The binder, a nanobody, covers a patch of a thiol-disulfide isomerase-like thioredoxin from Thermus where loops meet short helices. The surface is largely charged and polar, with a tryptophan beside a cysteine and a few aliphatic side chains. All structures and binding outcomes here are computational predictions, not experimental measurements.

Target sequence: MVLDPSVWASGLARSPGTPLAFVLALVEDWCPDCQQAIPVLAKAAGERARFFLRDQNPHLREAYRLGEKRIVPTFVFLDGGFRELARWYGRAGLPPGGPGEVYHARFPQWAEAMREEWARLLNPP

Starting nanobody: EVQLVESGGGLVQTGDSLRLSCAASGSISDFSVMAWFRQAPGKQRELVARVLGNGDTYYADFAKVRFTISRDTAKQTVYLQMSSLRPEDTAVYYCAVLDQYDDYWGQGTQVTVSS

In silico complex, binder last:
Amino acid sequence: MVLDPSVWASGLARSPGTPLAFVLALVEDWCPDCQQAIPVLAKAAGERARFFLRDQNPHLREAYRLGEKRIVPTFVFLDGGFRELARWYGRAGLPPGGPGEVYHARFPQWAEAMREEWARLLNPP
Amino acid sequence: EVQLVESGGGLVQTGDSLRLSCAASGSISDFSVMAWFRQAPGKQRELVARVLGNGDTYYADFAKVRFTISRDTAKQTVYLQMSSLRPEDTAVYYCAVLDQYDDYWGQGTQVTVSS
């Protein structure tokens, strides 16, 4: 399946007016991007965030793939009926990783970018 | 391109040990995870164990006591030492290389444990 580049490039698609109830966070503990993104999401979303390990959840692993890729982190923003409002595949449009020292030094920029990208979904007017 | 070749499977009896090996060809990243999964007939493929590049391991509950995963980073090879085998361990065992975006799988090696 070939994915629309605009969906990939945005990192987030949203249905206006539909209330967010949950964020399904597909992650792995060994993934450096997950290690940085998990605490940001946990703080921003609180009890709405539900974390699942990708490789221990085969149905989720397949349900939220991007083409043939099984990306971590993947955050799925859901309403009260578990309908998908938006999906976020990590580094789309955000600062890239790099060597360990550079990668960790960029965490504040990465965290701010993540908060900004999720803002209207997590904190509606 | 990563290709995986498993070896070491076979028919054994309850209580026996087996050592599975899997060599990866091609370049794998420093962040890649090497892992063993298994699939019994009629069941979903399940994680047995995985090992990180730094040597950190994780085991499924059924594997914690009886199985040991290890890797030789220079050879890009992962091993699964299975001890005290039981008939419920009968499955096709798959080697995997996993990273943040992609997964690569071997063809599988059959392990059959008879009573």
């Amino acid at each position: 399946m070939v994915l629309d580049p605009s969906v990939w490039a945005s990192g987030l698609a949203r249905s206006p007016g539909t209330p967010l109830a949950f964020v399904l966070a597909l992650v792995e503990d060994w993934c450096p991007d997950c290690q940085q993104a998990i605490p940001v999401l946990a703080k921003a979303a609180g009890e709405r965030a539900r974390f699942f390990l990708r490789d221990q959840n085969p149905h989720l692993r397949e349900a939220y793939r991007l083409g043939e890729k099984r990306i971590v982190p993947t955050f799925v923003f859901l309403d009260g009926g578990f309908r998908e409002l938006a999906r976020w595949y990590g580094r789309a449009g955000l600062p890239p990783g790099g060597p360990g020292e550079v990668y960790h030094a960029r965490f504040p920029q990465w965290a701010e970018a993540m908060r900004e990208e999720w803002a209207r979904l997590l904190n509606p007017p | 391109e990563v290709q995986l070749v498993e070896s070491g499977g076979g028919l054994v009896q309850t209580g026996d040990s087996l050592r599975l090996s899997c060599a990866a060809s091609g370049s794998i990243s420093d962040f890649s995870v090497m892992a063993w999964f298994r699939q019994a007939p009629g069941k979903q493929r399940e994680l047995v164990a995985r090992v990180l590049g730094n040597g950190d391991t994780y085991y499924a509950d059924f594997a914690k006591v009886r199985f040991t995963i290890s890797r030789d980073t220079a050879k890009q090879t992962v091993y699964l030492q299975m001890s005290s085998l039981r008939p419920e361990d009968t499955a096709v065992y798959y080697c995997a290389v996993l990273d943040q975006y992609d997964d690569y799988w071997g063809q599988g090696t059959q392990v059959t444990v008879s009573s």

Numbering runs sequentially along each chain, without an antibody scheme. The starting design is the first lead. Its CDR1 and CDR2 gather around the target's W30, while CDR3 runs along the target's K69 to V72 loop and reaches D33, R54 and R61.

## Trial 1: L52V/D99N

The binder's L52, in CDR2, rests against the target's W30, and D99, in CDR3, makes a backbone hydrogen bond to the target's R54. By the model, the edited design is more likely to bind, and it becomes the current lead. Both contacts survive, and framework residue F37 now meets the target's D55. Shedding a charge near this partly acidic surface may help, though neither edit can be credited alone.

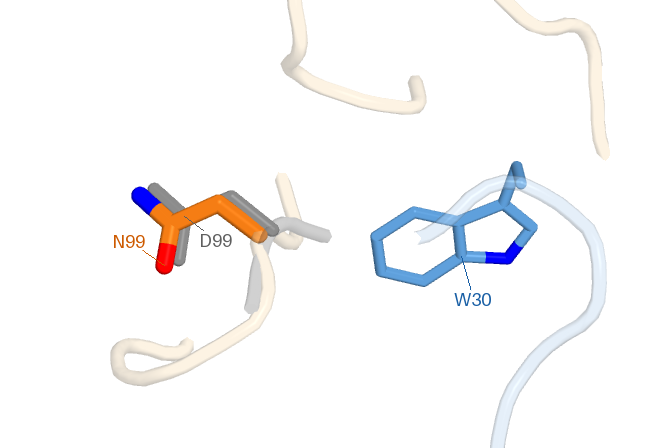
D99N near the target's W30, with the old side chain gray, the new one orange and target residues blue, as in all close-ups. The close-ups each come from a single predicted structure, whose polar contacts are dashed; the description keeps to bonds found in a majority of the models.

## Trial 2: N99W

Tryptophan replaces the binder's N99, which holds the backbone hydrogen bond to the target's R54. The model finds binding far less likely, so the lead stands. No reliable pose emerges, perhaps because a rigid double ring is hard to accommodate here.

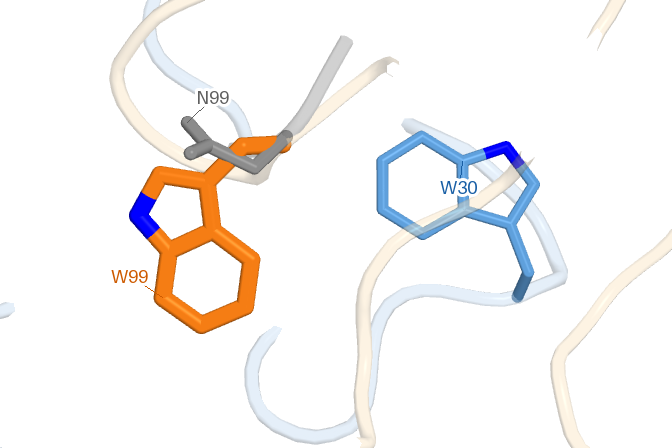
N99W with the target's W30.

## Trial 3: L98D

L98, in CDR3, only grazes the target's R54, D55 and R61. With aspartate there, the design is much less likely to bind in the model and is dropped. It cannot be placed with confidence. A carboxylate close to the target's D55 is a plausible cost.

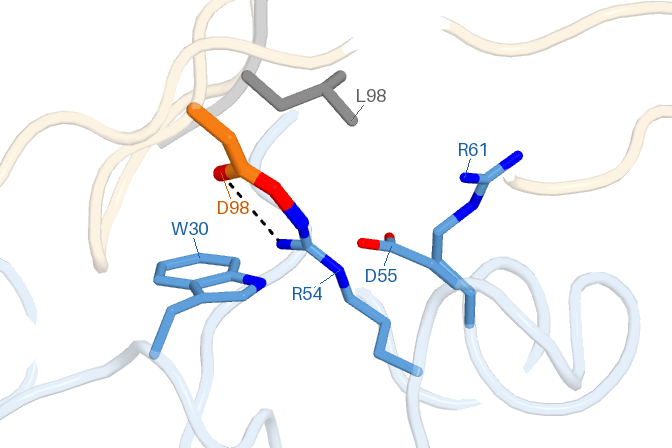
L98D among the target's W30, R54, D55 and R61.

## Trial 4: R50Y/D102G

The binder's R50 forms a salt bridge with the target's D29, and its D102 forms one with K69. Predicted binding becomes far less likely, and the lead is unchanged. The pose is uncertain. Neither replacement can keep its salt bridge, and glycine may also loosen CDR3.

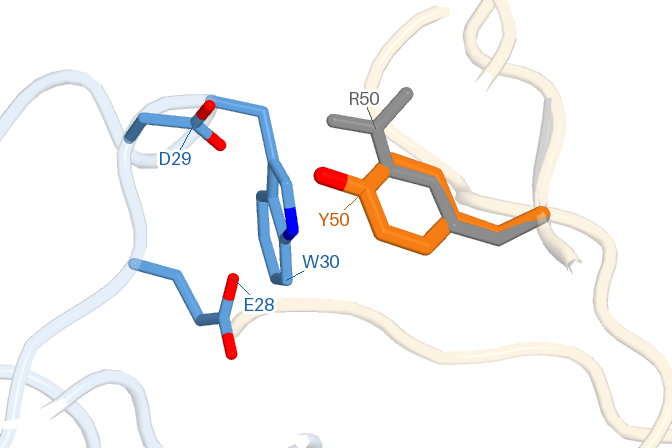
R50Y by the target's E28, D29 and W30, with the designs superposed.

## Trial 5: Y101E

The binder's Y101 pairs its backbone with that of the target's R70 and leans on I71. The model rates the glutamate variant less likely to bind, and it is set aside. E101 keeps both contacts and also touches K69, but the binder's F37 leaves D55. The ring may seat the loop better, although the local contacts do not show why.

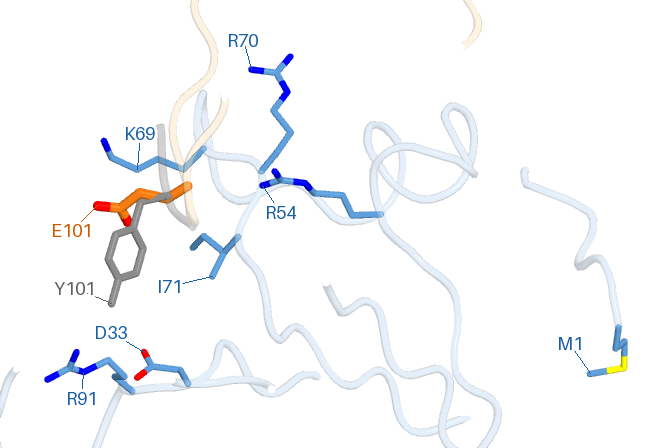
Y101E near the target's K69, R70, I71 and R91.

## Trial 6: Y58D/Y101D

Y58, in CDR2, touches and hydrogen-bonds to the target's Q56, while Y101 lies along R70 and I71. This pair is far less likely to bind, by the model, and is discarded. No dependable pose is found. Trading two rings for short acids probably sacrifices packing, but the effects cannot be separated.

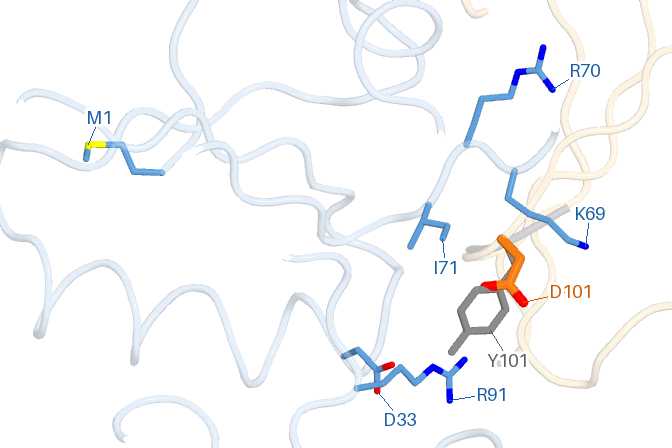
Y101D near the target's D33, K69, R70 and I71.

## Trial 7: L98K

Lysine takes the place of the binder's L98, at the fringe of the target's R54, D55 and R61. The modelled chance of binding falls steeply, and the lead stays. The complex is poorly defined. With both charges disfavored, this position may be too enclosed for a charged group.

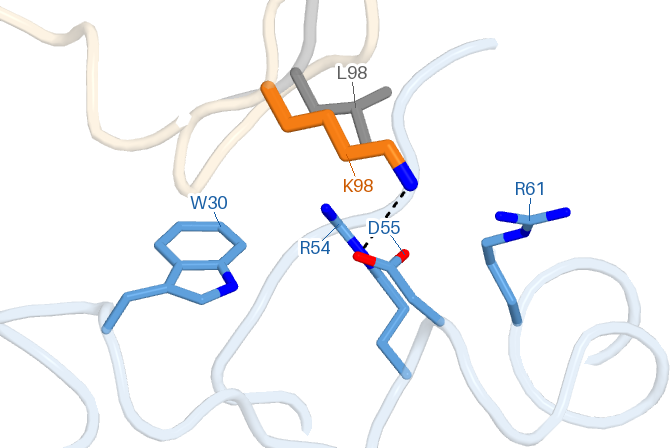
L98K among the target's W30, R54, D55 and R61.

## Trial 8: V52G

This edit removes the binder's V52 side chain, which lies against the target's W30. Binding is much less likely according to the model, so valine stays. The binder has no settled placement. Glycine offers the tryptophan no side chain and may make CDR2 too flexible.

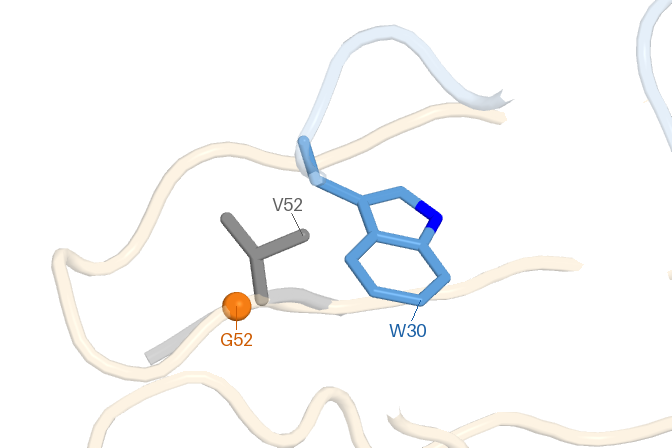
V52G beside the target's W30.

## Trial 9: V33M/D102Y

V33, in CDR1, contacts the target's W30, and the binder's D102 pairs with K69. The variant comes out less likely to bind in the model and is not kept. M33 still meets W30, while Y102 touches K69 without a salt bridge. The pose shifts: the binder's L98 gains D55, but F31 leaves the target's P32 and framework Q44 leaves P58 and H59. The lost charge pair or the added bulk could be responsible.

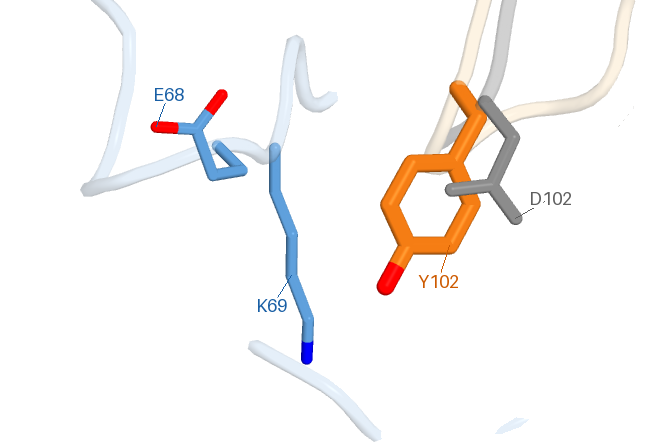
D102Y with the target's E68 and K69.

## Trial 10: L98I/N99D/Q100K/D102E

In CDR3, L98 skims the target's R54, D55 and R61, N99 bonds to R54, and D102 pairs with K69. Q100 nestles against C31, D33 and V72, hydrogen-bonding to D33 and the V72 backbone. Together the edits make binding far less likely, by the model, and none is kept. There is no trustworthy pose. Lysine cannot reproduce glutamine's mix of hydrogen-bond donor and acceptor, but any of the edits could contribute.

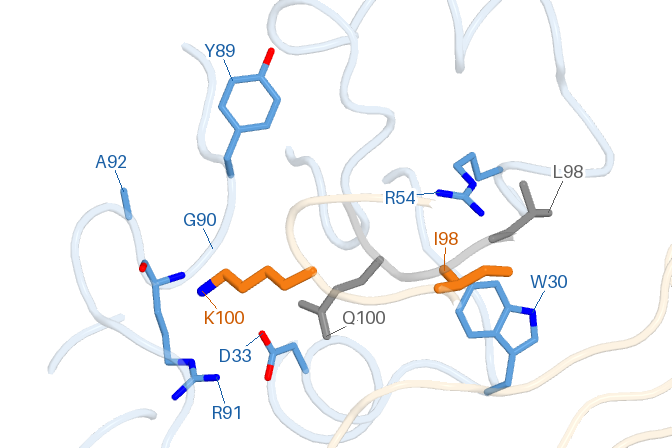
Q100K and L98I near the target's W30, D33, R54 and A92.

## Trial 11: V33F/Y101L

The binder's V33 sits against the target's W30, and Y101 against R70 and I71. The model judges this design much less likely to bind, leaving the lead in place. Its pose is unresolved. Phenylalanine may crowd W30, or leucine may substitute poorly for the flat ring.

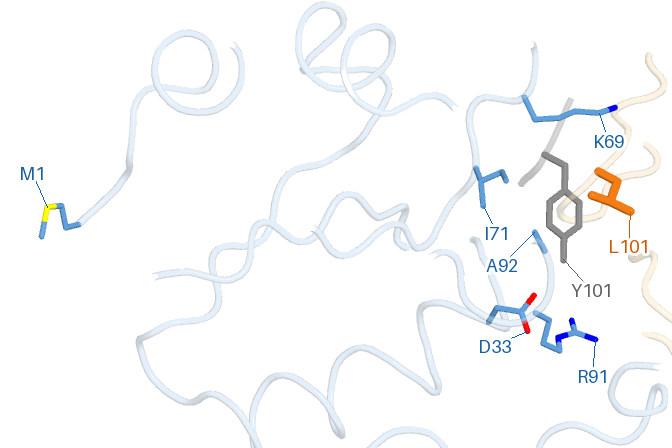
Y101L near the target's K69, I71, R91 and A92.

## Trial 12: F31L/Y101N

F31, in CDR1, covers the target's P32, and Y101 follows R70 and I71. The result is less likely to bind, the model predicts, and is passed over. L31 only brushes P32, and N101 keeps the backbone bond to R70 but loses I71. Both smaller side chains appear to give up useful packing.

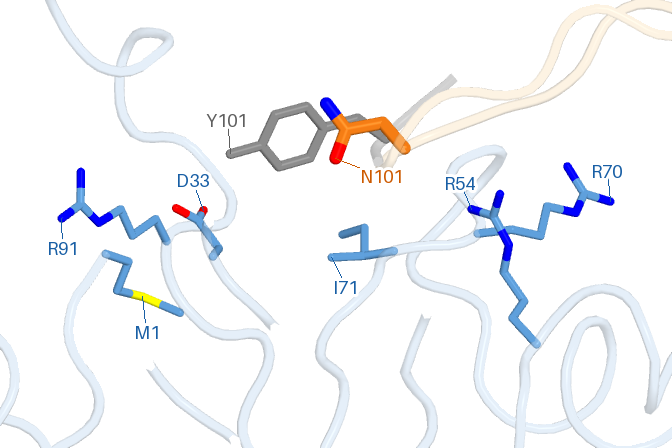
Y101N near the target's R54, R70, I71 and R91.

## Trial 13: L98I

The binder's L98, in light contact with the target's R54, D55 and R61, becomes its isomer. By the model, binding is far less likely, and leucine remains. No convincing pose forms. The sparse contacts do not explain this, though branching next to the backbone may distort CDR3. This edit alone could account for trial 10.

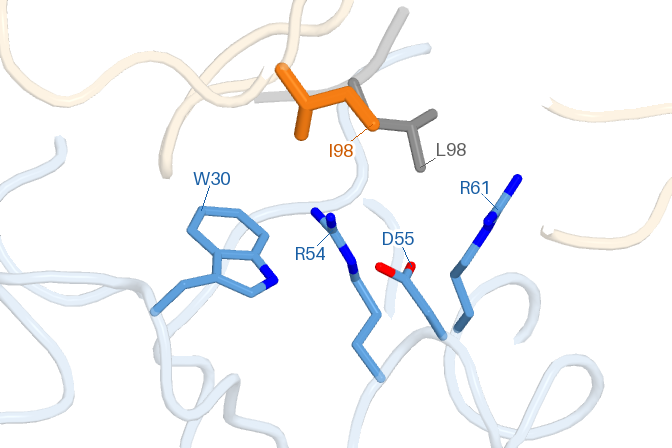
L98I among the target's W30, R54, D55 and R61.

## Trial 14: D103S

The binder's D103 makes a salt bridge with the target's R61. With serine, the model considers binding more likely, and this becomes the current lead. S103 hydrogen-bonds to both D55 and R61, with a backbone bond to R61 as well. The pose shifts so that L98 reaches the target's W30, and Q100 and Y101 reach A92, while F31 and Q44 lose their contacts with P32, P58 and H59. A small neutral hydroxyl can probably approach D55 where aspartate would be repelled.

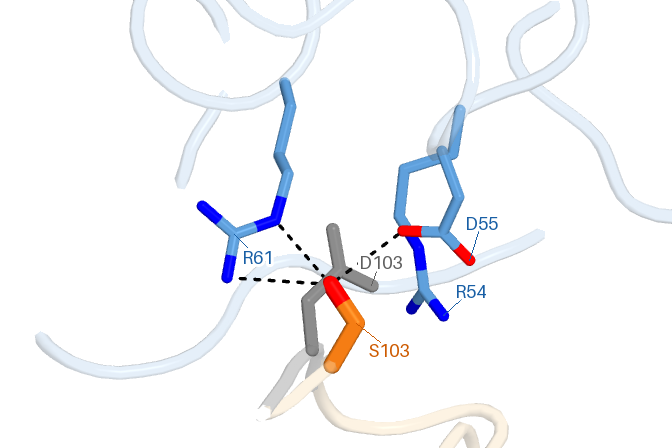
D103S with the target's R54, D55 and R61, the designs superposed.

## Trial 15: R50Y/N99W

The binder's R50 now touches the target's W30 as well as pairing with D29, and N99 retains its backbone bond to R54. The edited design is much less likely to bind by the model's reckoning, so the lead holds. Y50 keeps W30 but loses the salt bridge, and W99 keeps the backbone bond. Y101 gains I71, while Q100 leaves A92. The missing charge pair is a likely cost, though N99W was damaging alone in trial 2.

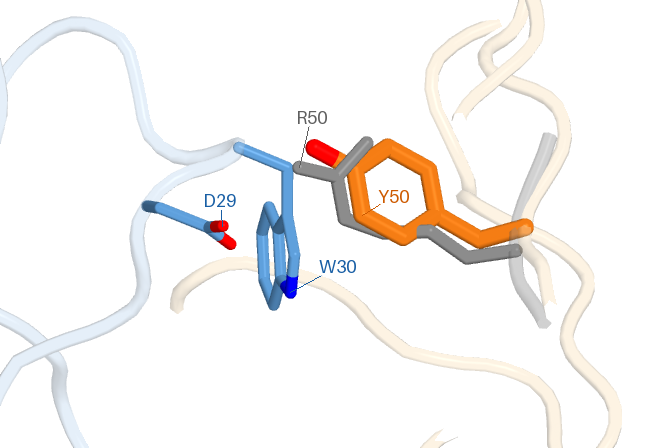
R50Y beside the target's D29 and W30.

## Trial 16: N99W/S103L

The binder's N99 bonds to the target's R54, and S103 to D55 and R61. The predicted likelihood of binding drops sharply, and both edits are rejected. The model cannot settle on a pose. Leucine lacks serine's hydroxyl, and tryptophan at 99 is again suspect.

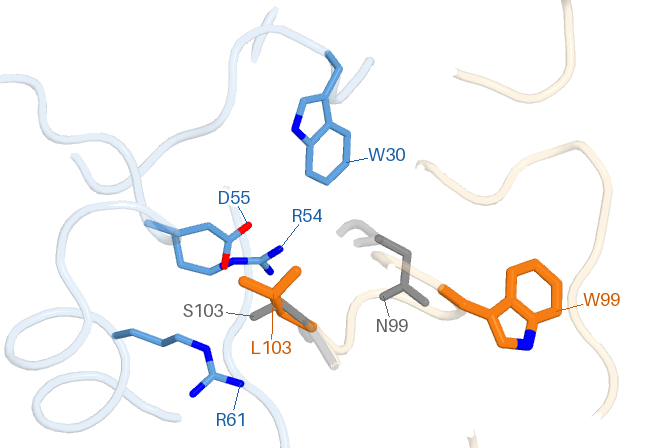
S103L and N99W near the target's W30, R54, D55 and R61, with the designs superposed.

## Trial 17: G53P/Y58L/L98M/N99M

In the current lead, G53 and Y58 of CDR2 have no consistent target contact, L98 touches the target's W30, and N99 bonds to R54. The combination is more likely to bind in the model and takes over as the current lead. P53 and L58 still make no steady contact. M98 spans W30 and D55, and M99 keeps the backbone bond. Q100 leaves A92 but gains C31 and hydrogen bonds involving the backbone at R54 and V72, while D102 loses a backbone bond to R54. Flexible, uncharged methionines may let CDR3 settle better, but no edit is isolated.

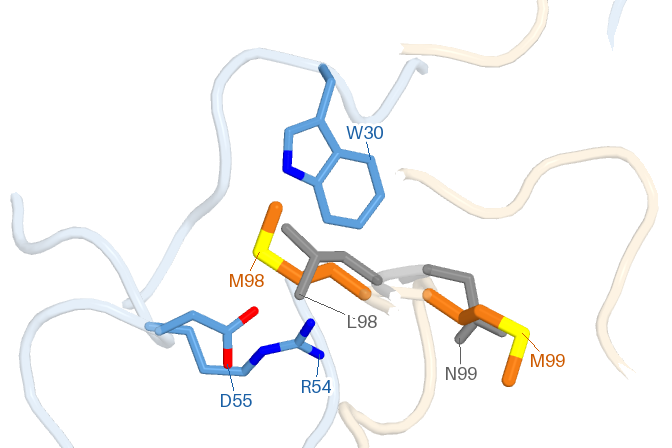
L98M and N99M with the target's W30, R54 and D55.

## Trial 18: R50K/D102I

The binder's R50 engages the target's D29 and W30, and D102 now forms salt bridges with R61 and R70. Binding becomes far less likely, by the model, and the lead is retained. The pose is in doubt. Isoleucine cannot pair with the arginines, and lysine keeps the charge at 50 but lacks arginine's flat end.

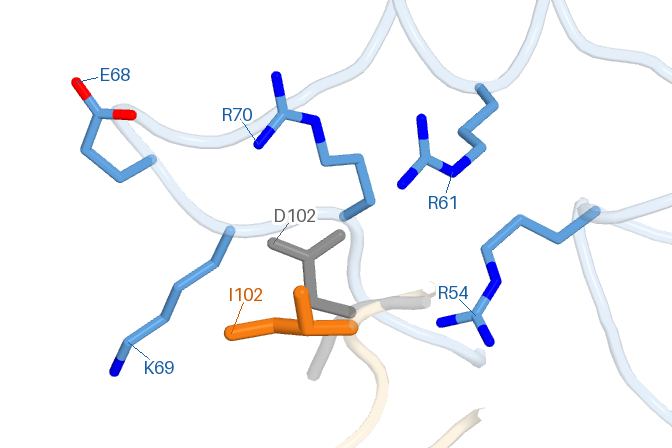
D102I near the target's R61, K69 and R70, with the designs superposed.

## Trial 19: V33Y/M98H/D102Q/S103D

The binder's V33 and M98 touch the target's W30, with M98 also reaching D55. D102 pairs with R61 and R70, and S103 bonds to D55 and R61. The model makes this variant much less likely to bind, and it is not adopted. No clear pose results. Crowding at W30, lost salt bridges and an acid restored near D55 are all possible causes.

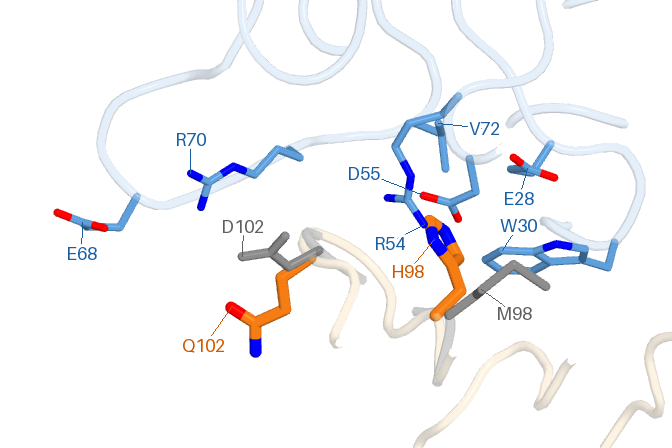
D102Q and M98H near the target's W30, R54, D55 and R70, with the designs superposed.

## What the target wants

The best design overall is that of trial 17, carrying L52V/G53P/Y58L/L98M/D99M/D103S relative to the start. By the model it is far more likely to bind than the starting nanobody, and its interface is predicted with confidence.

Final nanobody: EVQLVESGGGLVQTGDSLRLSCAASGSISDFSVMAWFRQAPGKQRELVARVVPNGDTLYADFAKVRFTISRDTAKQTVYLQMSSLRPEDTAVYYCAVMMQYDSYWGQGTQVTVSS

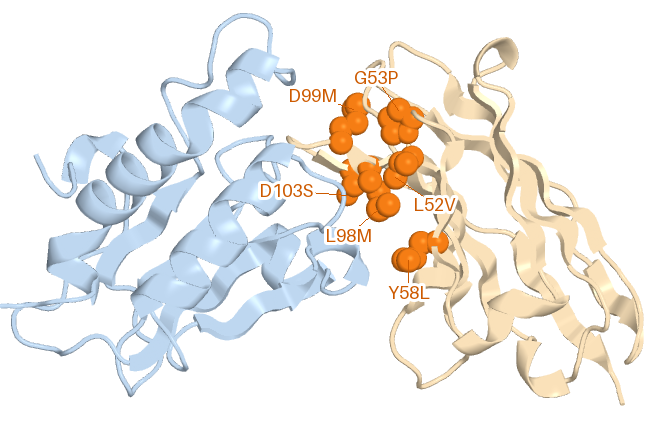
The final complex, with the target pale blue, the binder pale orange and side chains that differ from the start as orange spheres.

The predictions favor modest nonpolar side chains near the target's W30: valine at binder positions 33 and 52, and methionine or leucine at 98. Arginine at 50 adds packing there and a salt bridge to D29. Along the target's R70 to V72 stretch, they favor Q100, which also bonds to D33, and Y101, which lies against I71. Both pair with the target's backbone.

An acid at binder position 102 suits the target's R61 and R70, whereas 103 does better with a small hydroxyl bridging D55 and R61. Framework residues F37 and W105 also cover D55. Position 99 contributes a backbone bond to R54 and accepts asparagine or methionine.

The clearest things to avoid, by these predictions, are a charge or isoleucine at 98, tryptophan at 99, glycine at 52 and glutamate at 101. Enlarging V33 or replacing R50, Q100 or D102 also fared poorly, although always alongside other edits.